Design review of a nanobody against a Pantoea LprI-like protein

The starting design is a 118-residue nanobody that sits against a largely helical face of its target, a lysozyme inhibitor LprI-like N-terminal domain-containing protein from Pantoea.

Target sequence: MKKGIIVFLFFGVLQNYANAQDVCGKAVNDGEVFSCFNSAKQAAEKTLNEEYIAAKNRIAAEYSASPADLQSYTSTLTESQRGWLKYRDGQCNLESFMAEKGTVTYDTLKDKCVARVDLERVEQLKAIPYE

Starting design: QVKLEESGGGLVQAGGSLRLSCAASGSTSRIIAMGWFRQAPGKEREFVADILWSSDKTYYADSVKGRFTIYRDNYKNTVYLQMNSLKPEDTAVYYCNAVLSLTFEEYWGQGTQVTVSS

The two are predicted to dock like this:
Amino acid sequence: MKKGIIVFLFFGVLQNYANAQDVCGKAVNDGEVFSCFNSAKQAAEKTLNEEYIAAKNRIAAEYSASPADLQSYTSTLTESQRGWLKYRDGQCNLESFMAEKGTVTYDTLKDKCVARVDLERVEQLKAIPYE
Amino acid sequence: QVKLEESGGGLVQAGGSLRLSCAASGSTSRIIAMGWFRQAPGKEREFVADILWSSDKTYYADSVKGRFTIYRDNYKNTVYLQMNSLKPEDTAVYYCNAVLSLTFEEYWGQGTQVTVSS
């Protein structure tokens, strides 16, 4: 009874453990923390790139009969993505500001921030195109 | 910077087939997707197909689904468009496109003419 629920809760716990801030809690030194967040950043970057292309493809499907709207919507997405990149750079500079540049701590804070902000943007991209 | 070279266009009878190729050169390590668009005379450019570089996942416009296949060479930065059961309405200039990571900038080829006669 509880063991079947435990298997289901185990999958639920894995979903809950996917919170980017908690993902690296098992690391026991600065090198392991850096490696963990660097890996999280690389995975988030891959997911971001894939969802951006998927969003462009959904726009193309939705506006296939309206080429001018397709072109305009796609242009707007590109402008939005580039503006978001500027936001991400500034935000992650703020989150790493107090760490000394060139240190493992600085790089870890940057990667942790990029991973989180990337995954937040992925959720926004999944909603595109809007009705 | 990325340079795209298309080839394989030409004249073909309705019901026939063509294979387009697009070779990417230059700073290709940042490519996240490559694909094809087309533009017929007097019409807007339209999406045809693309392929994600990391997973080989493919997407097709409804007008070509089931007739066109996009794929890539495992050892080259080259994408192919196999076009089967061609129709006169497939007549267009076909453009290769690449999207890069980090800046999401896009590069375009010069285009290759595909003409489908009735």

Residues are numbered sequentially along each chain, not by an antibody scheme. The binder's Ile32 and Ala33 (CDR1), Leu52 (CDR2) and Val99 (CDR3) cluster around target Ile53. CDR2 adds hydrogen bonds to target Glu50 and Asn57, while CDR3 sets Phe104 against two helical stretches and pairs Glu106 with target Lys56 in a salt bridge. Framework residues Glu44 and Phe47 rest on target Pro67 and Ala60, respectively.

All structures and binding effects here are computed predictions, not measurements. Each mutant is made from, and compared with, the best design so far, called the parent.

The first mutant combines Ser54Val in CDR2 with Leu102Val in CDR3. Ser54 hydrogen-bonds to target Glu50, and Leu102 only grazes Glu45 and Leu85. The pair is predicted to lower affinity. Val54 leans on target Lys46, while Val102 stays peripheral. Valine has no hydroxyl to offer Glu50, a plausible cost, although the two mutations are not separated.

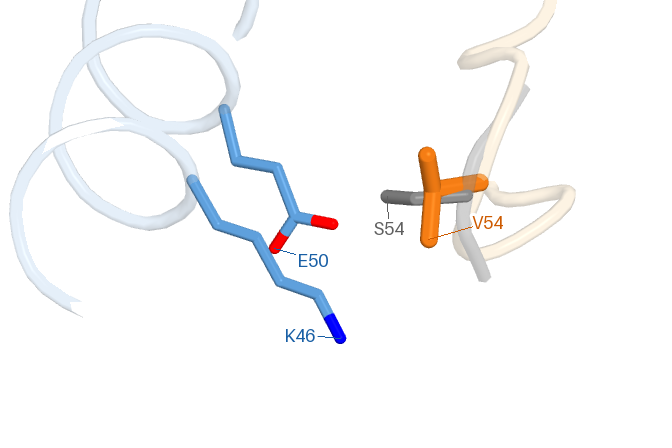
Ser54Val beside target Lys46 and Glu50, with the old side chain gray, the new one orange and target residues blue. Each close-up shows one of several predicted models, with close polar atoms joined by dashes; the text follows the consensus of the predictions, so the two can differ.

Asp50Phe and Leu52Met both alter CDR2, where Asp50 hydrogen-bonds to target Asn57 and Leu52 lies against Ile53. With these mutations, the binder is expected to bind far less tightly. No reliable pose emerges, so the new contacts are unknown. A rigid ring replacing a small polar group may be the trouble, but the methionine could contribute.

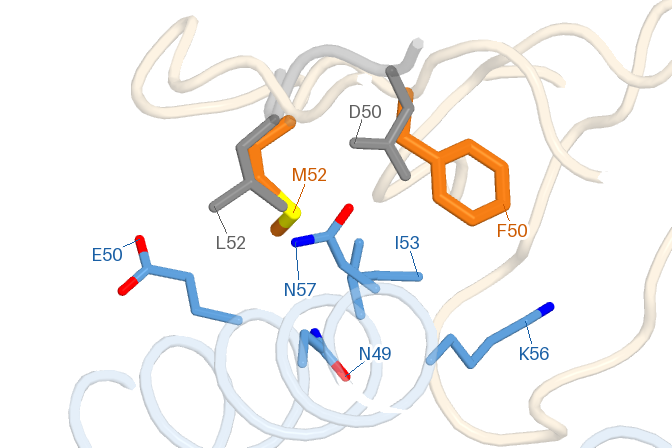
Leu52Met and Asp50Phe with target Glu50, Ile53, Lys56 and Asn57.

Ser54Tyr, Tyr59Asn, Val99Lys and Phe104Asn come together. The first three sites meet target Glu50, Asn57 and Ile53, respectively, and Phe104 touches Leu48, Asn49, Tyr52, Gln81 and Leu85. The computed verdict is strongly detrimental. The binder cannot be placed with confidence, perhaps because it gives up aromatic packing while bringing a charge next to hydrophobic Ile53.

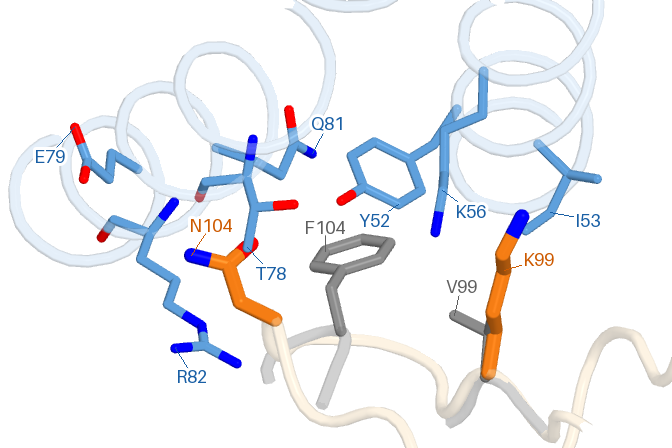
Phe104Asn and Val99Lys overlaid on the parent's pose, near target Tyr52, Ile53, Lys56 and Gln81.

The next mutant carries Ala33Phe, Ser54His, Tyr59Asn and Thr103Glu. In the parent, Ala33 touches target Ile53, Ser54 bonds to Glu50, Tyr59 rests on Asn57, and Thr103 in CDR3 brushes Arg82 and Leu85. If the binder takes on this set, its engagement is predicted to be severely impaired. Its position is uncertain. Crowding by Phe33 is one possible cause among several.

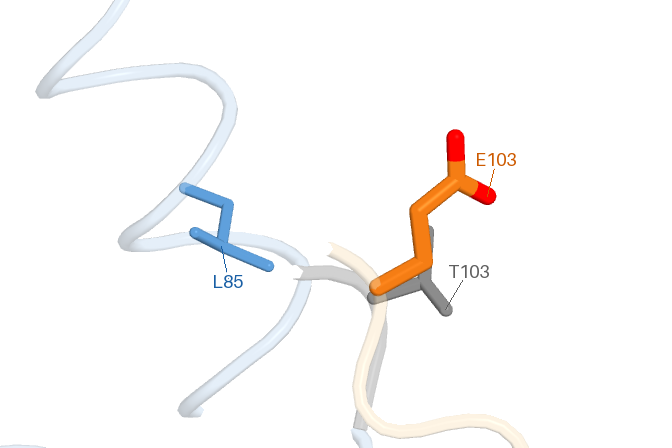
Thr103Glu overlaid on the parent's pose, beside target Leu85.

Ser55Tyr enlarges a CDR2 residue that has no consistent contact with the target. This mutant is predicted to bind worse. Tyr55 hydrogen-bonds to target Lys46 and lies against both Lys46 and Glu50. These gains do not explain the result, and they show that added contact need not improve a design.

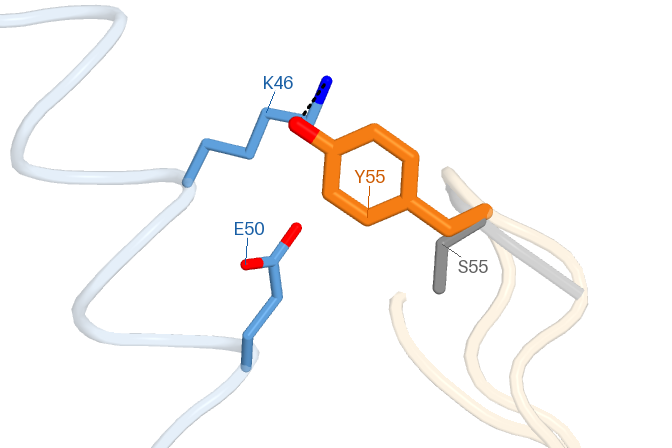
Ser55Tyr with target Lys46 and Glu50.

Phe104Tyr adds a hydroxyl to the CDR3 ring that lies among target Leu48, Asn49, Tyr52, Gln81 and Leu85. Its modelled binding surpasses the parent's, and the mutation is carried forward. Tyr104 still packs against Tyr52, Gln81 and Leu85, and gains hydrogen bonds to Asn49 and Gln81, plus a backbone hydrogen bond with Arg82. The site appears to suit a ring that can also satisfy the amides around it.

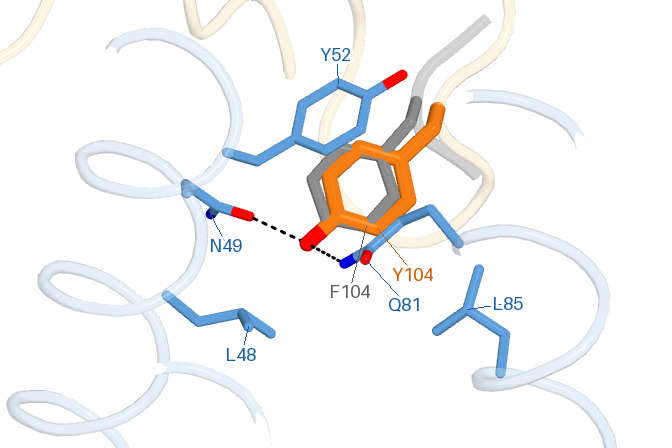
Phe104Tyr among target Leu48, Asn49, Tyr52, Gln81 and Leu85.

Val99Gly removes a side chain that touches target Ile53, and the accompanying Tyr104Phe takes the hydroxyl away from Asn49 and Gln81. The combination is predicted to lower affinity sharply. It yields no dependable pose. Since the starting design docks with Phe104, glycine is the likelier reason for that, perhaps by leaving a gap or loosening CDR3.

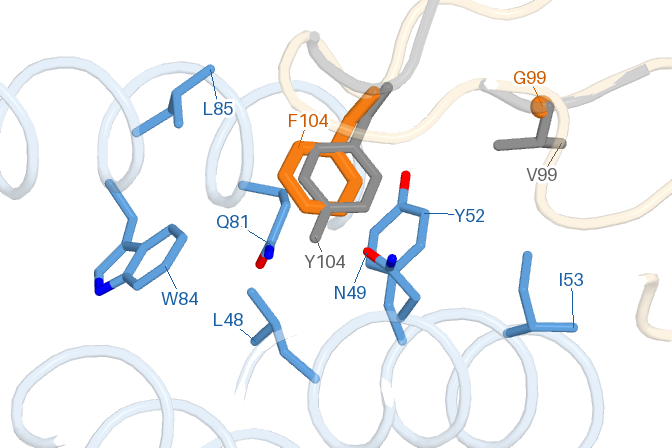
Tyr104Phe and Val99Gly with target Asn49, Tyr52, Ile53 and Gln81.

Ile32Leu shifts the branch point of a CDR1 side chain resting on target Asn49 and Ile53. With this mutation, the binder is expected to bind less tightly. Leu32 touches the same residues, so the contacts offer no explanation. Isoleucine's shape may simply fit the surface or support the loop better.

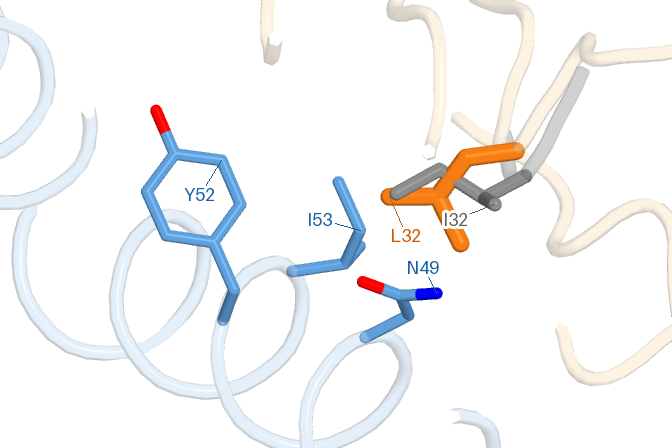
Ile32Leu beside target Asn49, Tyr52 and Ile53.

Ile32Val, Asp50Glu, Leu52Ile and Tyr59Trp each keep the side chain's chemical class. Ile32 and Leu52 flank target Ile53, while Asp50 and Tyr59 meet Asn57. The computed verdict is heavily unfavorable. Val32 keeps target Asn49 but loses Ile53, and the binder's Glu50 lies against Ile53 without bonding to Asn57. Ile52 and Trp59 spread over more of the helix, yet Phe47 leaves target Ala60. Together, modest changes in shape seem to disturb how the binder sits.

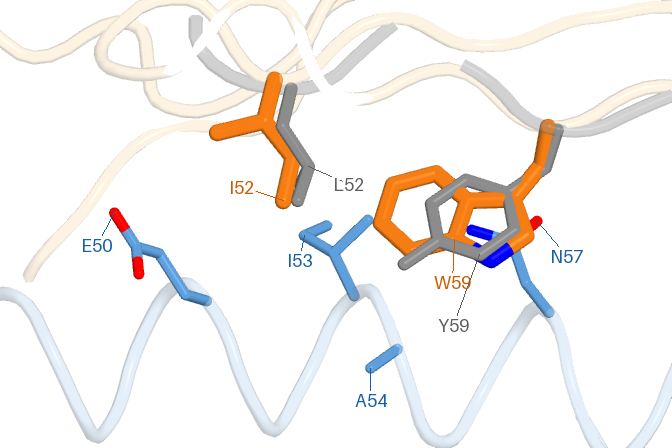
Tyr59Trp and Leu52Ile with target Glu50, Ile53, Ala54 and Asn57.

Ser101Gly and Leu102Lys change neighbors in CDR3. Ser101 skims target Asn49, and Leu102 skims Glu45 and Leu85. If the binder takes on both, its engagement is predicted to be enhanced, and this mutant becomes the parent. Both positions remain marginal, so direct contacts do not account for the gain. Glycine may ease the loop's turn, or lysine may suit an exposed position better than leucine.

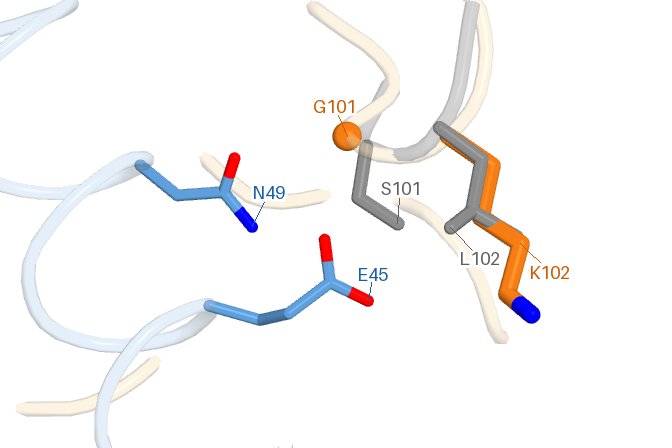
Leu102Lys and Ser101Gly near target Glu45 and Asn49.

Ile32Trp puts an indole ring where isoleucine meets target Asn49 and Ile53. The mutant is predicted to bind much worse. No convincing arrangement of the complex is found. Taken with the leucine and valine mutants, this suggests a site sensitive to shape, where hydrophobicity alone is not enough.

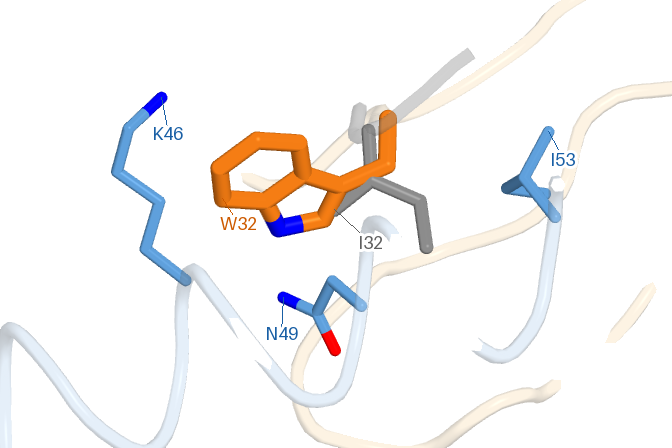
Ile32Trp with target Lys46, Asn49 and Ile53.

Ala33Tyr enlarges the neighboring CDR1 residue, whose methyl group touches target Ile53. Its modelled binding trails the parent's by a wide margin. Tyr33 still reaches Ile53, but the binder's Val99 no longer does, and Tyr104 loses the backbone bond with Arg82. Glu106 gains a hydrogen bond to target Thr78. The ring probably pushes CDR3 out of position.

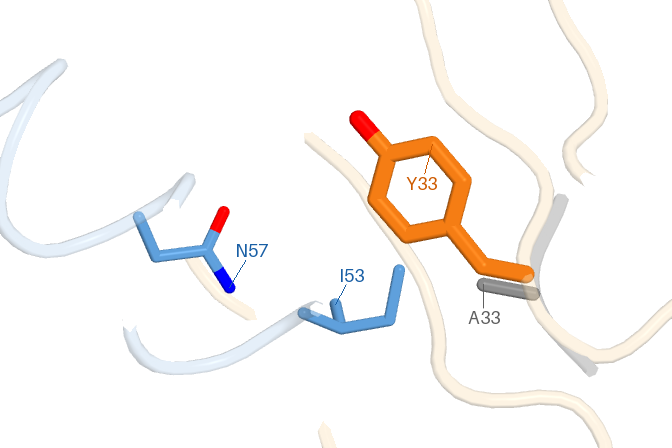
Ala33Tyr beside target Ile53 and Asn57.

Thr103His and Tyr104His arrive together in CDR3. Thr103 lightly touches target Arg82 and Leu85, while Tyr104 lies against Tyr52 and bonds with Asn49, Gln81 and Arg82. The pair is predicted to lower affinity greatly. The pose is unresolved. A smaller histidine at 104 may be unable to reproduce tyrosine's packing and reach, though His103 could share the blame.

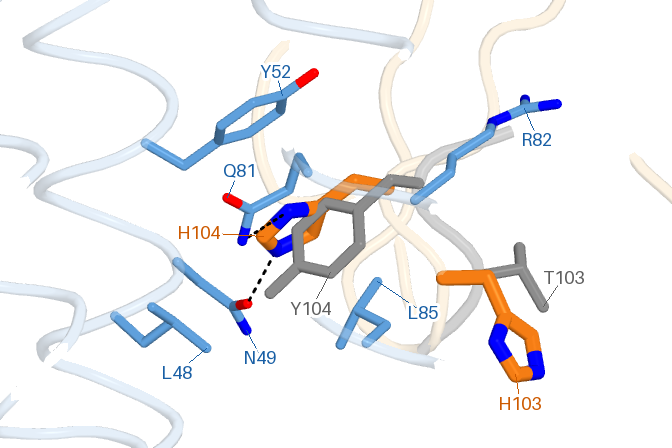
Tyr104His and Thr103His with target Asn49, Tyr52, Gln81, Arg82 and Leu85.

Val99Ser swaps the CDR3 valine on target Ile53 for a small polar residue. With serine here, the binder is expected to bind more tightly, and the mutation is kept. Ser99 hydrogen-bonds to target Lys56. Elsewhere, binder Glu106 bonds to Tyr52, and framework Glu44 and Glu46 reach target Ala68 and Pro67, although Tyr104 gives up its bonds with Gln81 and Arg82. A short hydroxyl side chain can accept a hydrogen bond from Lys56, which may explain why serine fares better than valine, glycine or lysine.

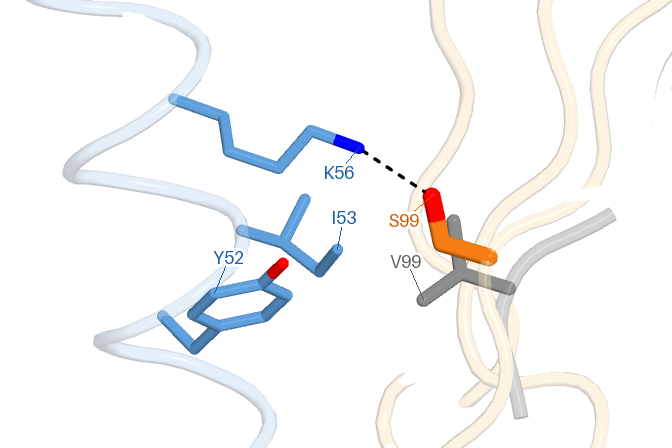
Val99Ser beside target Tyr52, Ile53 and Lys56.

Ala33Leu and Ser54Arg lengthen the residues that touch target Ile53 and bond to Glu50, respectively. The computed verdict is strongly detrimental. Leu33 contacts Ile53 and Lys56, while Arg54 merely brushes Lys46 and makes no salt bridge with Glu50. Binder Asp50 and Glu106 lose their bonds to Asn57 and Tyr52, and Leu52 loses a contact with Glu50. Added bulk may be lifting CDR2 off the helix.

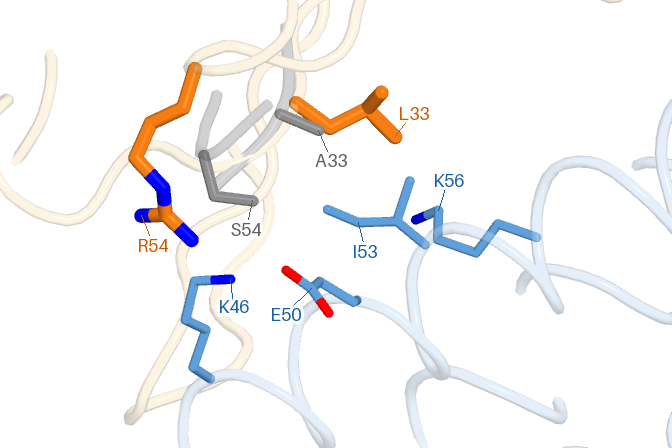
Ala33Leu and Ser54Arg with target Lys46, Glu50, Ile53 and Lys56.

Ser54Ala removes the hydroxyl that bonds to target Glu50, and Thr103Tyr enlarges a residue at the fringe of Arg82 and Leu85. If the binder adopts both, its engagement is predicted to be impaired. Neither new side chain makes firm contact. Tyr104 regains bonds with target Gln81 and Arg82 but loses the one to Asn49, and Glu106 loses its bond to Tyr52. The missing serine hydroxyl is again a reasonable suspect.

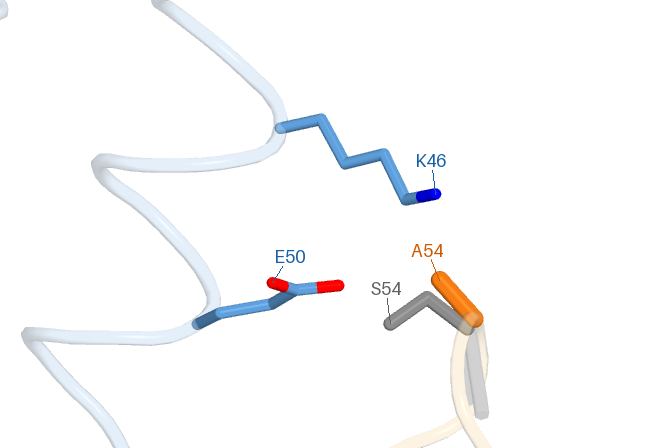
Ser54Ala near target Lys46 and Glu50.

Arg30Ser in CDR1 accompanies Asp50Arg, Thr58Ala and Tyr59Phe in CDR2. Arg30 and Thr58 make no lasting target contact, whereas Asp50 bonds to target Asn57 and Tyr59 rests against it. The mutant is predicted to bind better, and all four mutations are kept. Arg50 preserves the Asn57 bond and lies along Lys56, while Phe59 covers Asn57 and Ala61. Tyr104 recovers the backbone bond with Arg82, and Glu106 loses its bond to Tyr52. Arginine's length may add packing while retaining a bond that glutamate did not, but no mutation can be credited alone.

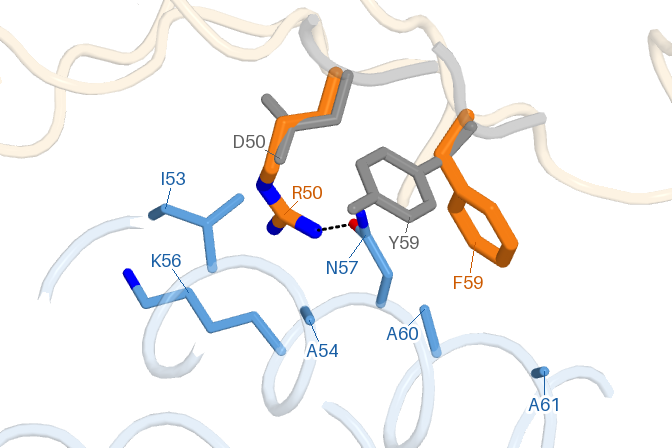
Asp50Arg and Tyr59Phe with target Lys56, Asn57, Ala60 and Ala61.

This last mutant is the best design overall and is predicted to bind far better than the start, with a confidently modelled interface. It carries Arg30Ser, Asp50Arg, Thr58Ala, Tyr59Phe, Val99Ser, Ser101Gly, Leu102Lys and Phe104Tyr.

Final design: QVKLEESGGGLVQAGGSLRLSCAASGSTSSIIAMGWFRQAPGKEREFVARILWSSDKAFYADSVKGRFTIYRDNYKNTVYLQMNSLKPEDTAVYYCNASLGKTYEEYWGQGTQVTVSS

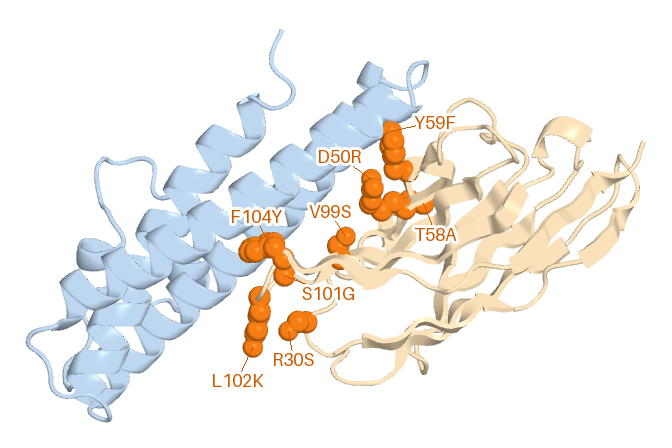
The whole final complex, with the target pale blue, the binder pale orange and side chains that differ from the start as orange spheres.

Against this target, the predictions favor a close-fitting hydrophobic patch ringed by polar contacts. The binder's Ile32, Ala33 and Leu52 cover target Ile53, with isoleucine preferred at 32 and a very small side chain at 33. Position 104 favors tyrosine, which packs against target Tyr52 and Gln81 while bonding to Asn49. Position 99 favors serine, which joins Glu106 in engaging target Lys56. Tyr104 and Ser99 are the best-supported gains, because each was introduced alone.

The evidence in CDR2 comes mostly from combined mutations. It favors Ser54 as the partner for target Glu50, a side chain at 50 that can hydrogen-bond to Asn57, and phenylalanine or tyrosine at 59. Framework Glu44, Glu46 and Phe47 extend the interface to target Ala68, Pro67 and Ala60, though they were never varied. Gly101 and Lys102 are favored as a pair despite making little contact.

The predictions argue against bulky residues at binder positions 32 and 33, tyrosine at 55, and combinations that remove Ser54, put glycine or lysine at 99, or shrink the ring at 104. They favor keeping the fit around target Ile53 uncrowded and giving its polar neighbors well-placed hydrogen-bond partners.